# Mutating a nanobody against a Bosea DUF6968 protein

The target was a DUF6968 domain-containing protein from Bosea. Its site comprised a helical surface flanked by strands and loops.

Target sequence: MIIIQRSLTYKVAAASVEIPITVHLPQHGKHDWSCAYDIAWPDGTRHGFGYGIDSTQALLLALHAIGTDIYTSDYHQSGQLYWERPGQGYGFPVPRTIRDLLIGEDARLFG

Starting nanobody (VHH): DVQLVESGGGLVQPGGSLRLSCAASESISHNNLLAWYRQGPGEQRELVAVINSGGRPGYADSVKGRFTISRDNAKNMVYLLMSNLRPEDTAVYYCNRFFGFPWGQGTQVTVSS

Predicted structure:
Amino acid sequence: MIIIQRSLTYKVAAASVEIPITVHLPQHGKHDWSCAYDIAWPDGTRHGFGYGIDSTQALLLALHAIGTDIYTSDYHQSGQLYWERPGQGYGFPVPRTIRDLLIGEDARLFG
Amino acid sequence: DVQLVESGGGLVQPGGSLRLSCAASESISHNNLLAWYRQGPGEQRELVAVINSGGRPGYADSVKGRFTISRDNAKNMVYLLMSNLRPEDTAVYYCNRFFGFPWGQGTQVTVSS
């Protein structure tokens, strides 16, 4: 069950491609909670999780995982990926110790 | 649940090098983000390096240029090559999925003259 959606824009040659990001309803697992996310990159969808002792922490860490996933991707490194406007970040946080990866509004809001 | 076992820690002098290894009990090819963390005396566990399966690694400011994270999905291994070690790098080092559970025992790194 999808609970959060956002699309990024990735420029390729003369065109733009939408990159859907989806977050699913947190689920109680064997030892903890997990919150699945997907990033639909052009070369294949990436699947990841946030984990937590409750649904809130799993969701929060899923958002941090998404930010980390984006900022360590070749798509970000290309300089051709954006949300709303180039250079303004993507609206997802990262863990404190790697917050220097953040750009634009991400750095102001989460840095 | 994936079990990750850390090894390769030890006592080294300042300026020395160590390679930490992390063996997974199951395939890690489906885990997009894998990371190394550390916990110093009296401190909370913090992320030091992260690696995306298809992209570039990320590093904490305190270790940039000195540490290199890598992964070998075929061998179910994650590595942390630590160079130019400093006393403040002394900690128990942990390998895990992105803030996943459970945590392993860790491997102690002690940098002292």

Both chains were numbered sequentially, without an antibody numbering scheme. All structures and binding effects were computed, and none was tested experimentally. Each variant was made from and compared with the best design so far, called the reference.

## 1. N52S/G55K

N52S/G55K in CDR2 was predicted to make binding deteriorate sharply. Binder N52 had hydrogen-bonded to target T72, while binder G55 had no stable contact. The shorter serine may have fallen short of that partner, but the variant could not be reliably positioned.

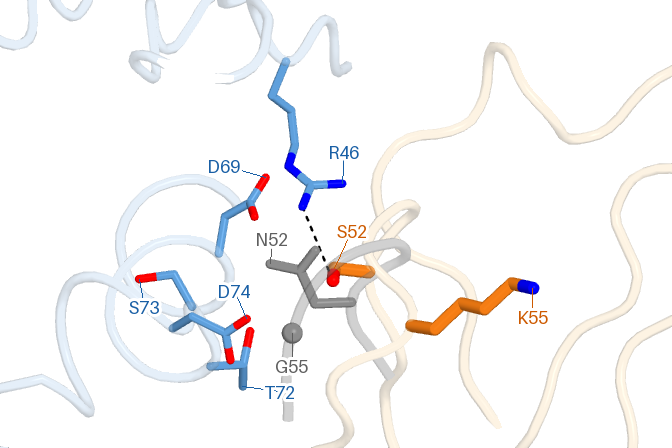
N52S/G55K near target R46, D69 and T72, with old side chains gray, new ones orange and target residues blue. Each close-up shows one of several predicted models, with close polar atoms joined by dashes; the text follows the consensus of the predictions, so the two can differ.

## 2. N52R/R97Y

Relative to the reference, N52R/R97Y made the predicted interaction much weaker. It replaced the binder's hydrogen-bond partners for target T72 (N52) and target Y51 (R97, in CDR3). No dependable complex emerged, and either loss could have been responsible.

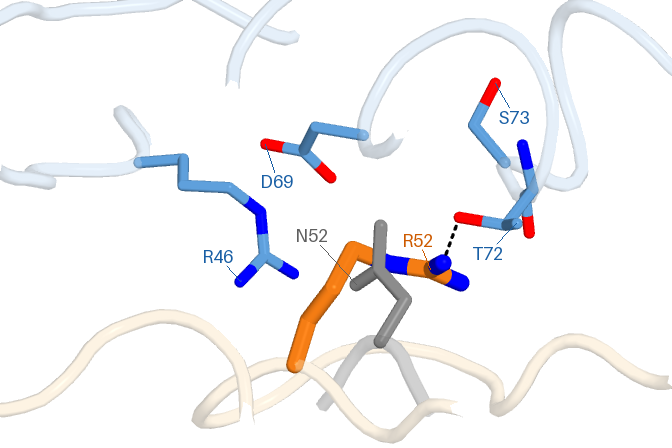
N52R near target R46, D69, T72 and S73.

## 3. Y59T/R97W

Following Y59T/R97W, the target was expected to be bound far worse. Binder Y59 in CDR2 had only grazed target T97, I98 and D100. A rigid tryptophan may have been unable to reproduce binder R97's bond to target Y51, though the binding geometry was uncertain.

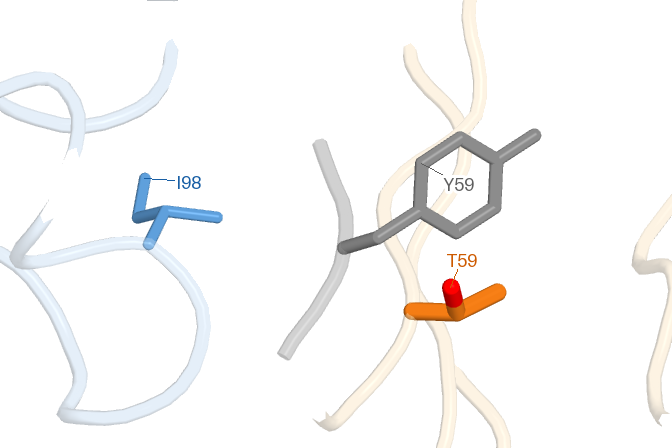
Y59T near target I98.

## 4. G54R/F98M

Modeled binding under G54R/F98M was severely impaired, with no credible arrangement. Binder G54 in CDR2 had no persistent contact, whereas F98 in CDR3 had rested against target H64, A65, T68 and P95. Flexible methionine may have filled that space less well than a flat ring.

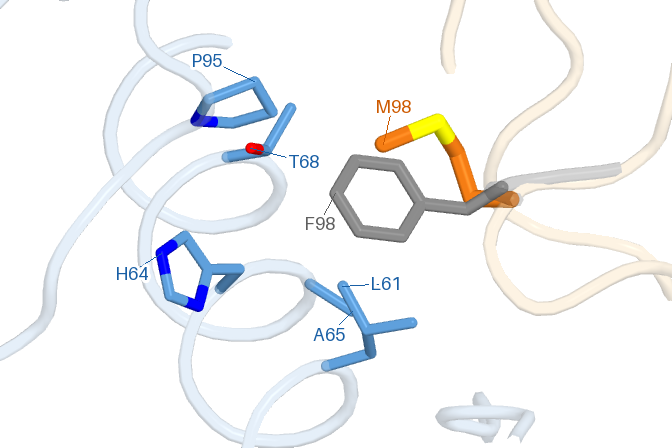
F98M, overlaid on the earlier pose, near target H64, A65, T68 and P95.

## 5. L33F/S53N

L33F/S53N strongly disfavored predicted binding. Binder L33 in CDR1 had fitted against target A65, T68 and D69, while S53 in CDR2 merely brushed target R46. Phenylalanine may have crowded the helix, but no reliable model showed this.

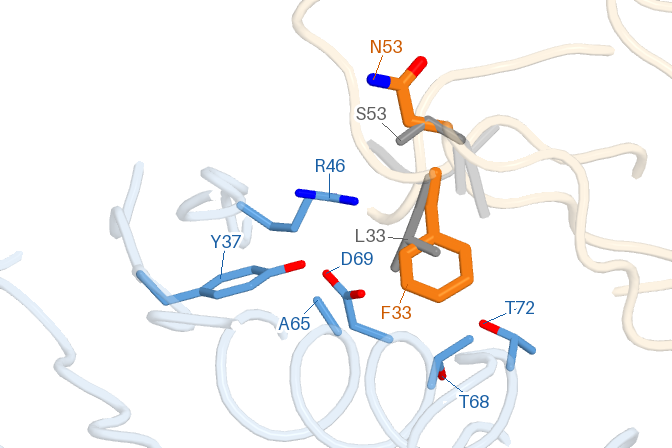
L33F/S53N, overlaid on the earlier pose, near target R46, A65, T68 and D69.

## 6. G58A/G100A

With G58A/G100A, predicted binding improved, and this variant became the reference. Binder A100 in CDR3 lay against target Y51, which glycine had scarcely reached, while A58 in CDR2 stayed marginal near target T72 and L101. The added methyl contact or stiffer backbones may have helped.

Elsewhere, binder N31 replaced N32 against target R46, binder R56 bonded to the backbone of target T72, and binder P102 met target H31. Binder N32 lost its bond to target D69, and binder N52 its packing against target T72.

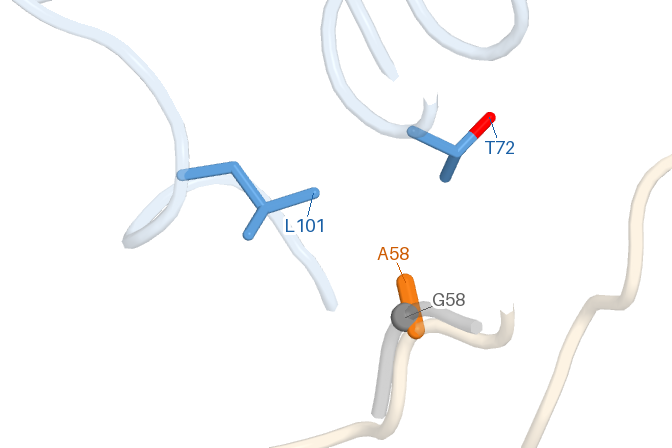
G58A near target T72 and L101.

## 7. N31Y/R97V

N31Y/R97V made the modeled interaction weaker than the reference's. Binder N31 in CDR1 had contacted target R46 and hydrogen-bonded to the backbone of target H47; tyrosine only skimmed target Y51. Binder V97, short and nonpolar, lost arginine's bond and close contact with target Y51. New bonds from binder N32 to target R46 and D69 apparently did not compensate.

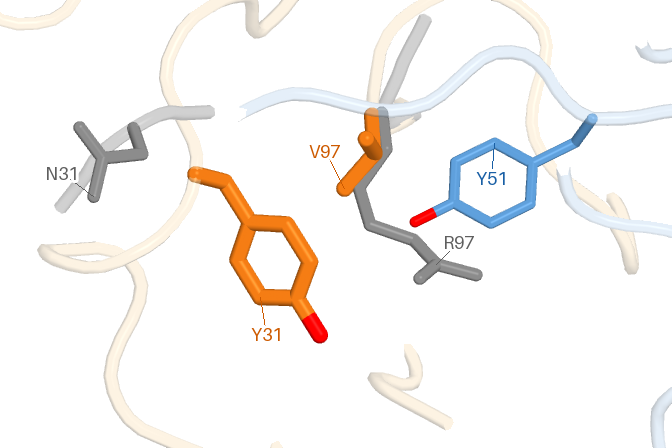
N31Y/R97V near target Y51, with the old binder overlaid on the new pose.

## 8. N31I/R56K

After N31I/R56K, the target was predicted to be bound about as well as before, and the reference was retained. Binder I31 made no lasting contact. Binder K56 kept arginine's salt bridge to target D74 but lost contact with target T72 and Q77. Binder N32 regained its bond to target D69, possibly offsetting these losses.

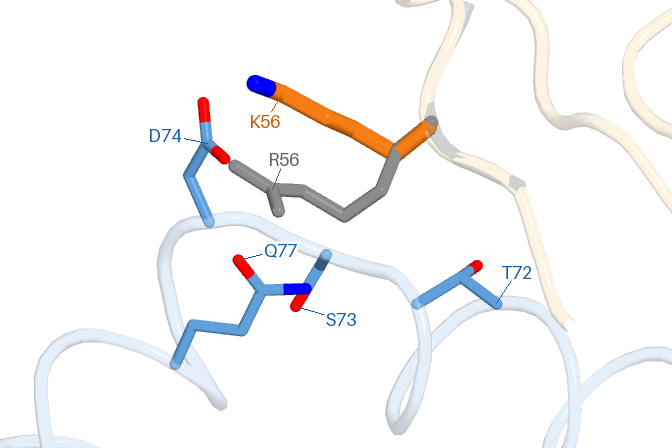
R56K near target T72, D74 and Q77.

## 9. N31F/L33K

Computed binding under N31F/L33K was greatly impaired, leaving the binder's placement unresolved. Phenylalanine removed the amide of binder N31, which had bonded to target H47. Although target D69 was nearby, a charged lysine may have suited the methyl groups of target A65 and T68 less than leucine did.

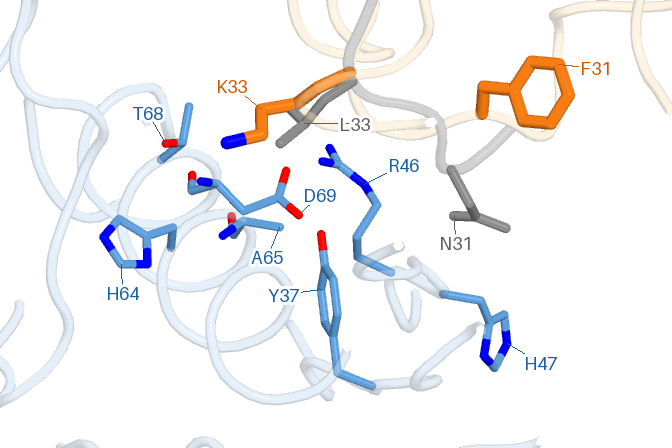
N31F/L33K, overlaid on the earlier pose, near target R46, H47, A65 and D69.

## 10. G54D/F101R

G54D/F101R favored binding in the models and became the reference. Binder D54 formed a salt bridge with target R46, which glycine had hardly contacted. In CDR3, binder R101 stayed against target D32 and I53 but lost phenylalanine's contact with target G52 and backbone bond to target D32. Binder N32 bonded to target D69, while binder N31 left target R46 and binder P102 left target H31. Better charge matching at either mutated position could explain the gain.

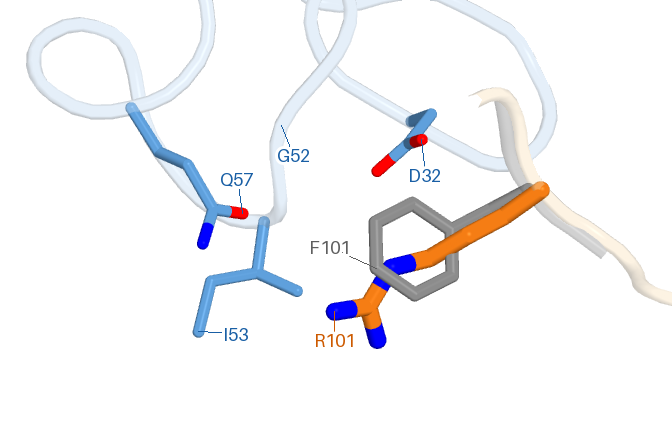
F101R near target D32, G52, I53 and Q57.

## 11. F98Y/R101L

For F98Y/R101L, predicted binding deteriorated drastically, and no trustworthy complex was obtained. Tyrosine added a hydroxyl where binder F98 met target A65 and P95, perhaps without room or a partner for it. Leucine also removed the binder's positive charge beside target D32.

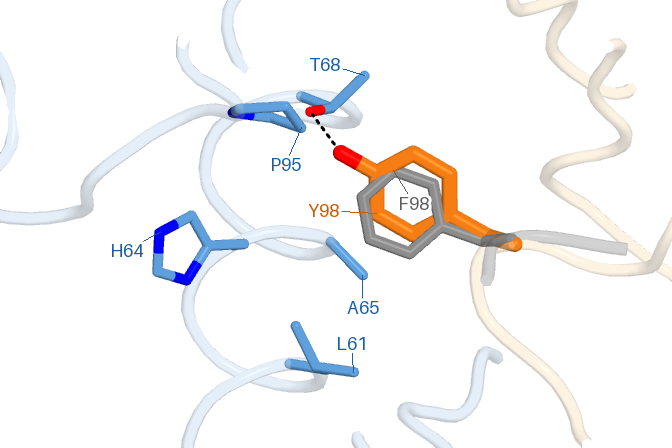
F98Y near target L61, H64, A65, T68 and P95.

## 12. N52R/A58G

Compared with the reference, N52R/A58G left the expected interaction far weaker and its geometry undetermined. Binder N52 had hydrogen-bonded to target T72, including its backbone, while binder A58 had touched it only lightly. This second loss with N52R suggested that arginine was too long here, although restoring glycine may also have contributed.

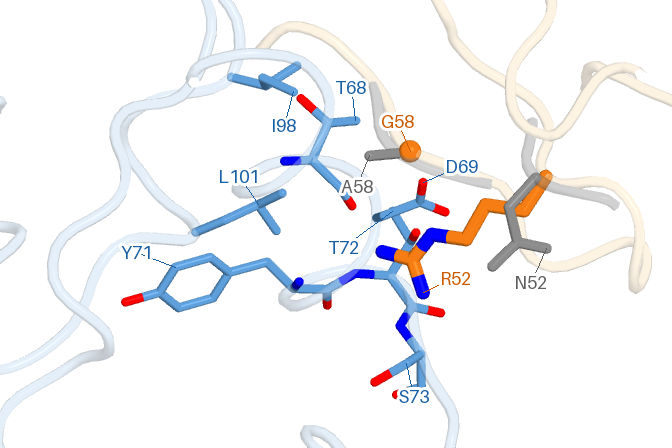
N52R/A58G, overlaid on the earlier pose, near target T68, T72 and L101.

## 13. G55S/R56K

Following G55S/R56K, the target was predicted to be bound better, and the variant became the reference. Binder S55, like glycine, had no consistent contact. Binder K56 retained the salt bridge to target D74 with less packing, and binder P102 returned to target H31. The contacts did not clearly explain the gain, and R56K had earlier been part of a neutral pair.

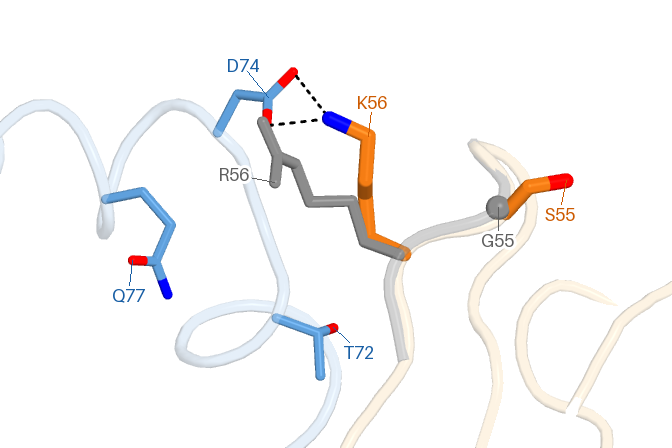
G55S/R56K near target T72, D74 and Q77.

## 14. P57D/F98G

Predicted binding under P57D/F98G was heavily impaired, with no convincing orientation. Binder P57 had only glanced against target T72, though its rigidity may have shaped CDR2. Glycine removed the binder's ring from target H64, A65, T68 and P95, probably leaving a gap.

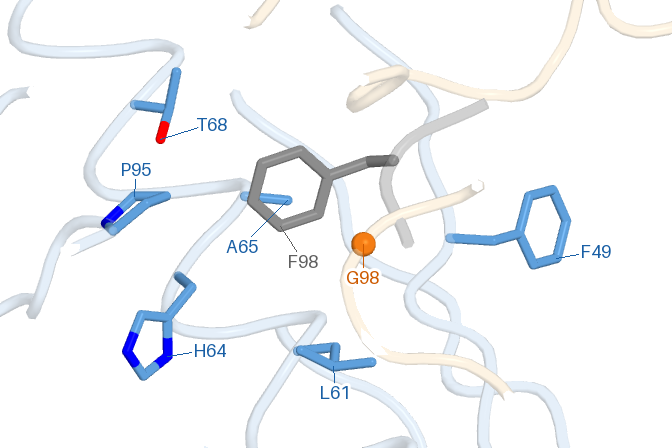
F98G near target H64, A65, T68 and P95.

## 15. N32D/L33F

N32D/L33F in CDR1 markedly disfavored modeled binding. Binder N32 had hydrogen-bonded to target D69, which an aspartate would be expected to repel. Phenylalanine again added bulk beside target A65 and T68. Without a reliable structure, both explanations remained tentative.

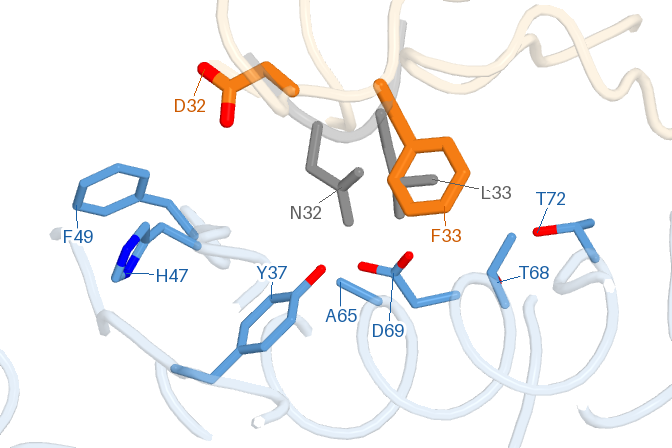
N32D/L33F near target A65, T68, D69 and T72.

## 16. L33E/F98L

With L33E/F98L, predicted binding deteriorated steeply, and the complex was poorly defined. Both original binder residues had covered target A65 and T68. Glutamate probably brought a like charge toward target D69, while leucine offered less surface than the ring of binder F98.

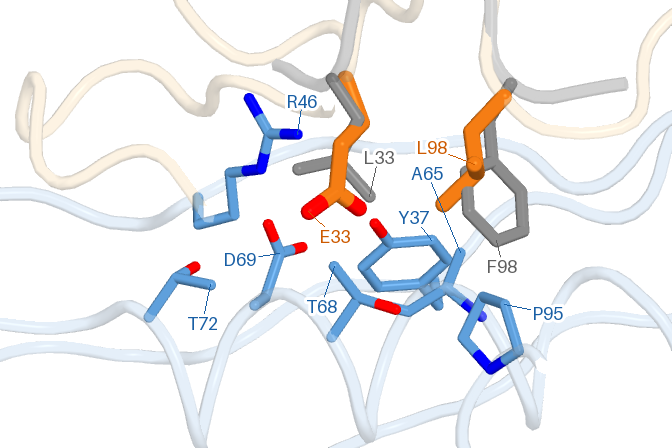
L33E/F98L near target A65, T68, D69 and P95.

## Final design and target preferences

The best design was variant 13, which carried G54D/G55S/R56K/G58A/G100A/F101R. It was predicted to bind far better than the start, with a confidently modeled interface.

Final sequence: DVQLVESGGGLVQPGGSLRLSCAASESISHNNLLAWYRQGPGEQRELVAVINSDSKPAYADSVKGRFTISRDNAKNMVYLLMSNLRPEDTAVYYCNRFFARPWGQGTQVTVSS

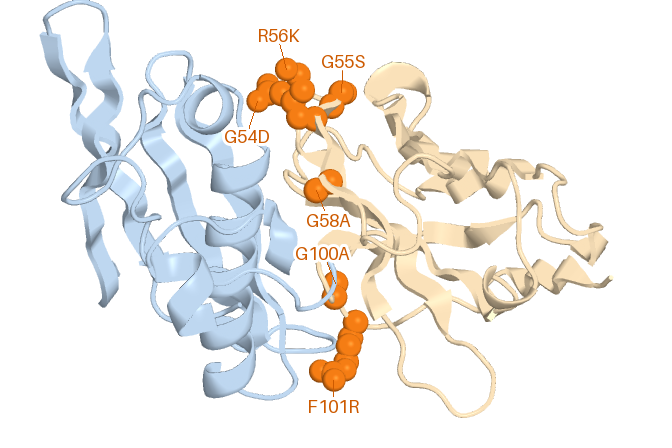
The final complex, with the target pale blue, the binder pale orange and side chains differing from the start as orange spheres.

The predictions favored a hydrophobic center, with binder L33 and F98 covering target A65 and T68, and binder F99 and framework L47, both left unmutated, meeting target P95. Around it, they favored binder amides at 32 and 52 for target D69 and T72, and binder R97 and a small A100 against target Y51. At the rim, the preferred design matched charges: binder D54 with target R46, binder K56 with target D74, and binder R101 beside target D32, where it also bonded to target Q57 in the final model.

The models argued against bulk or charge at binder position 33, acid at 32, and replacement of binder N52, R97 or F98. Because every variant carried two mutations, these preferences were inferences, best supported where different pairs gave the same result.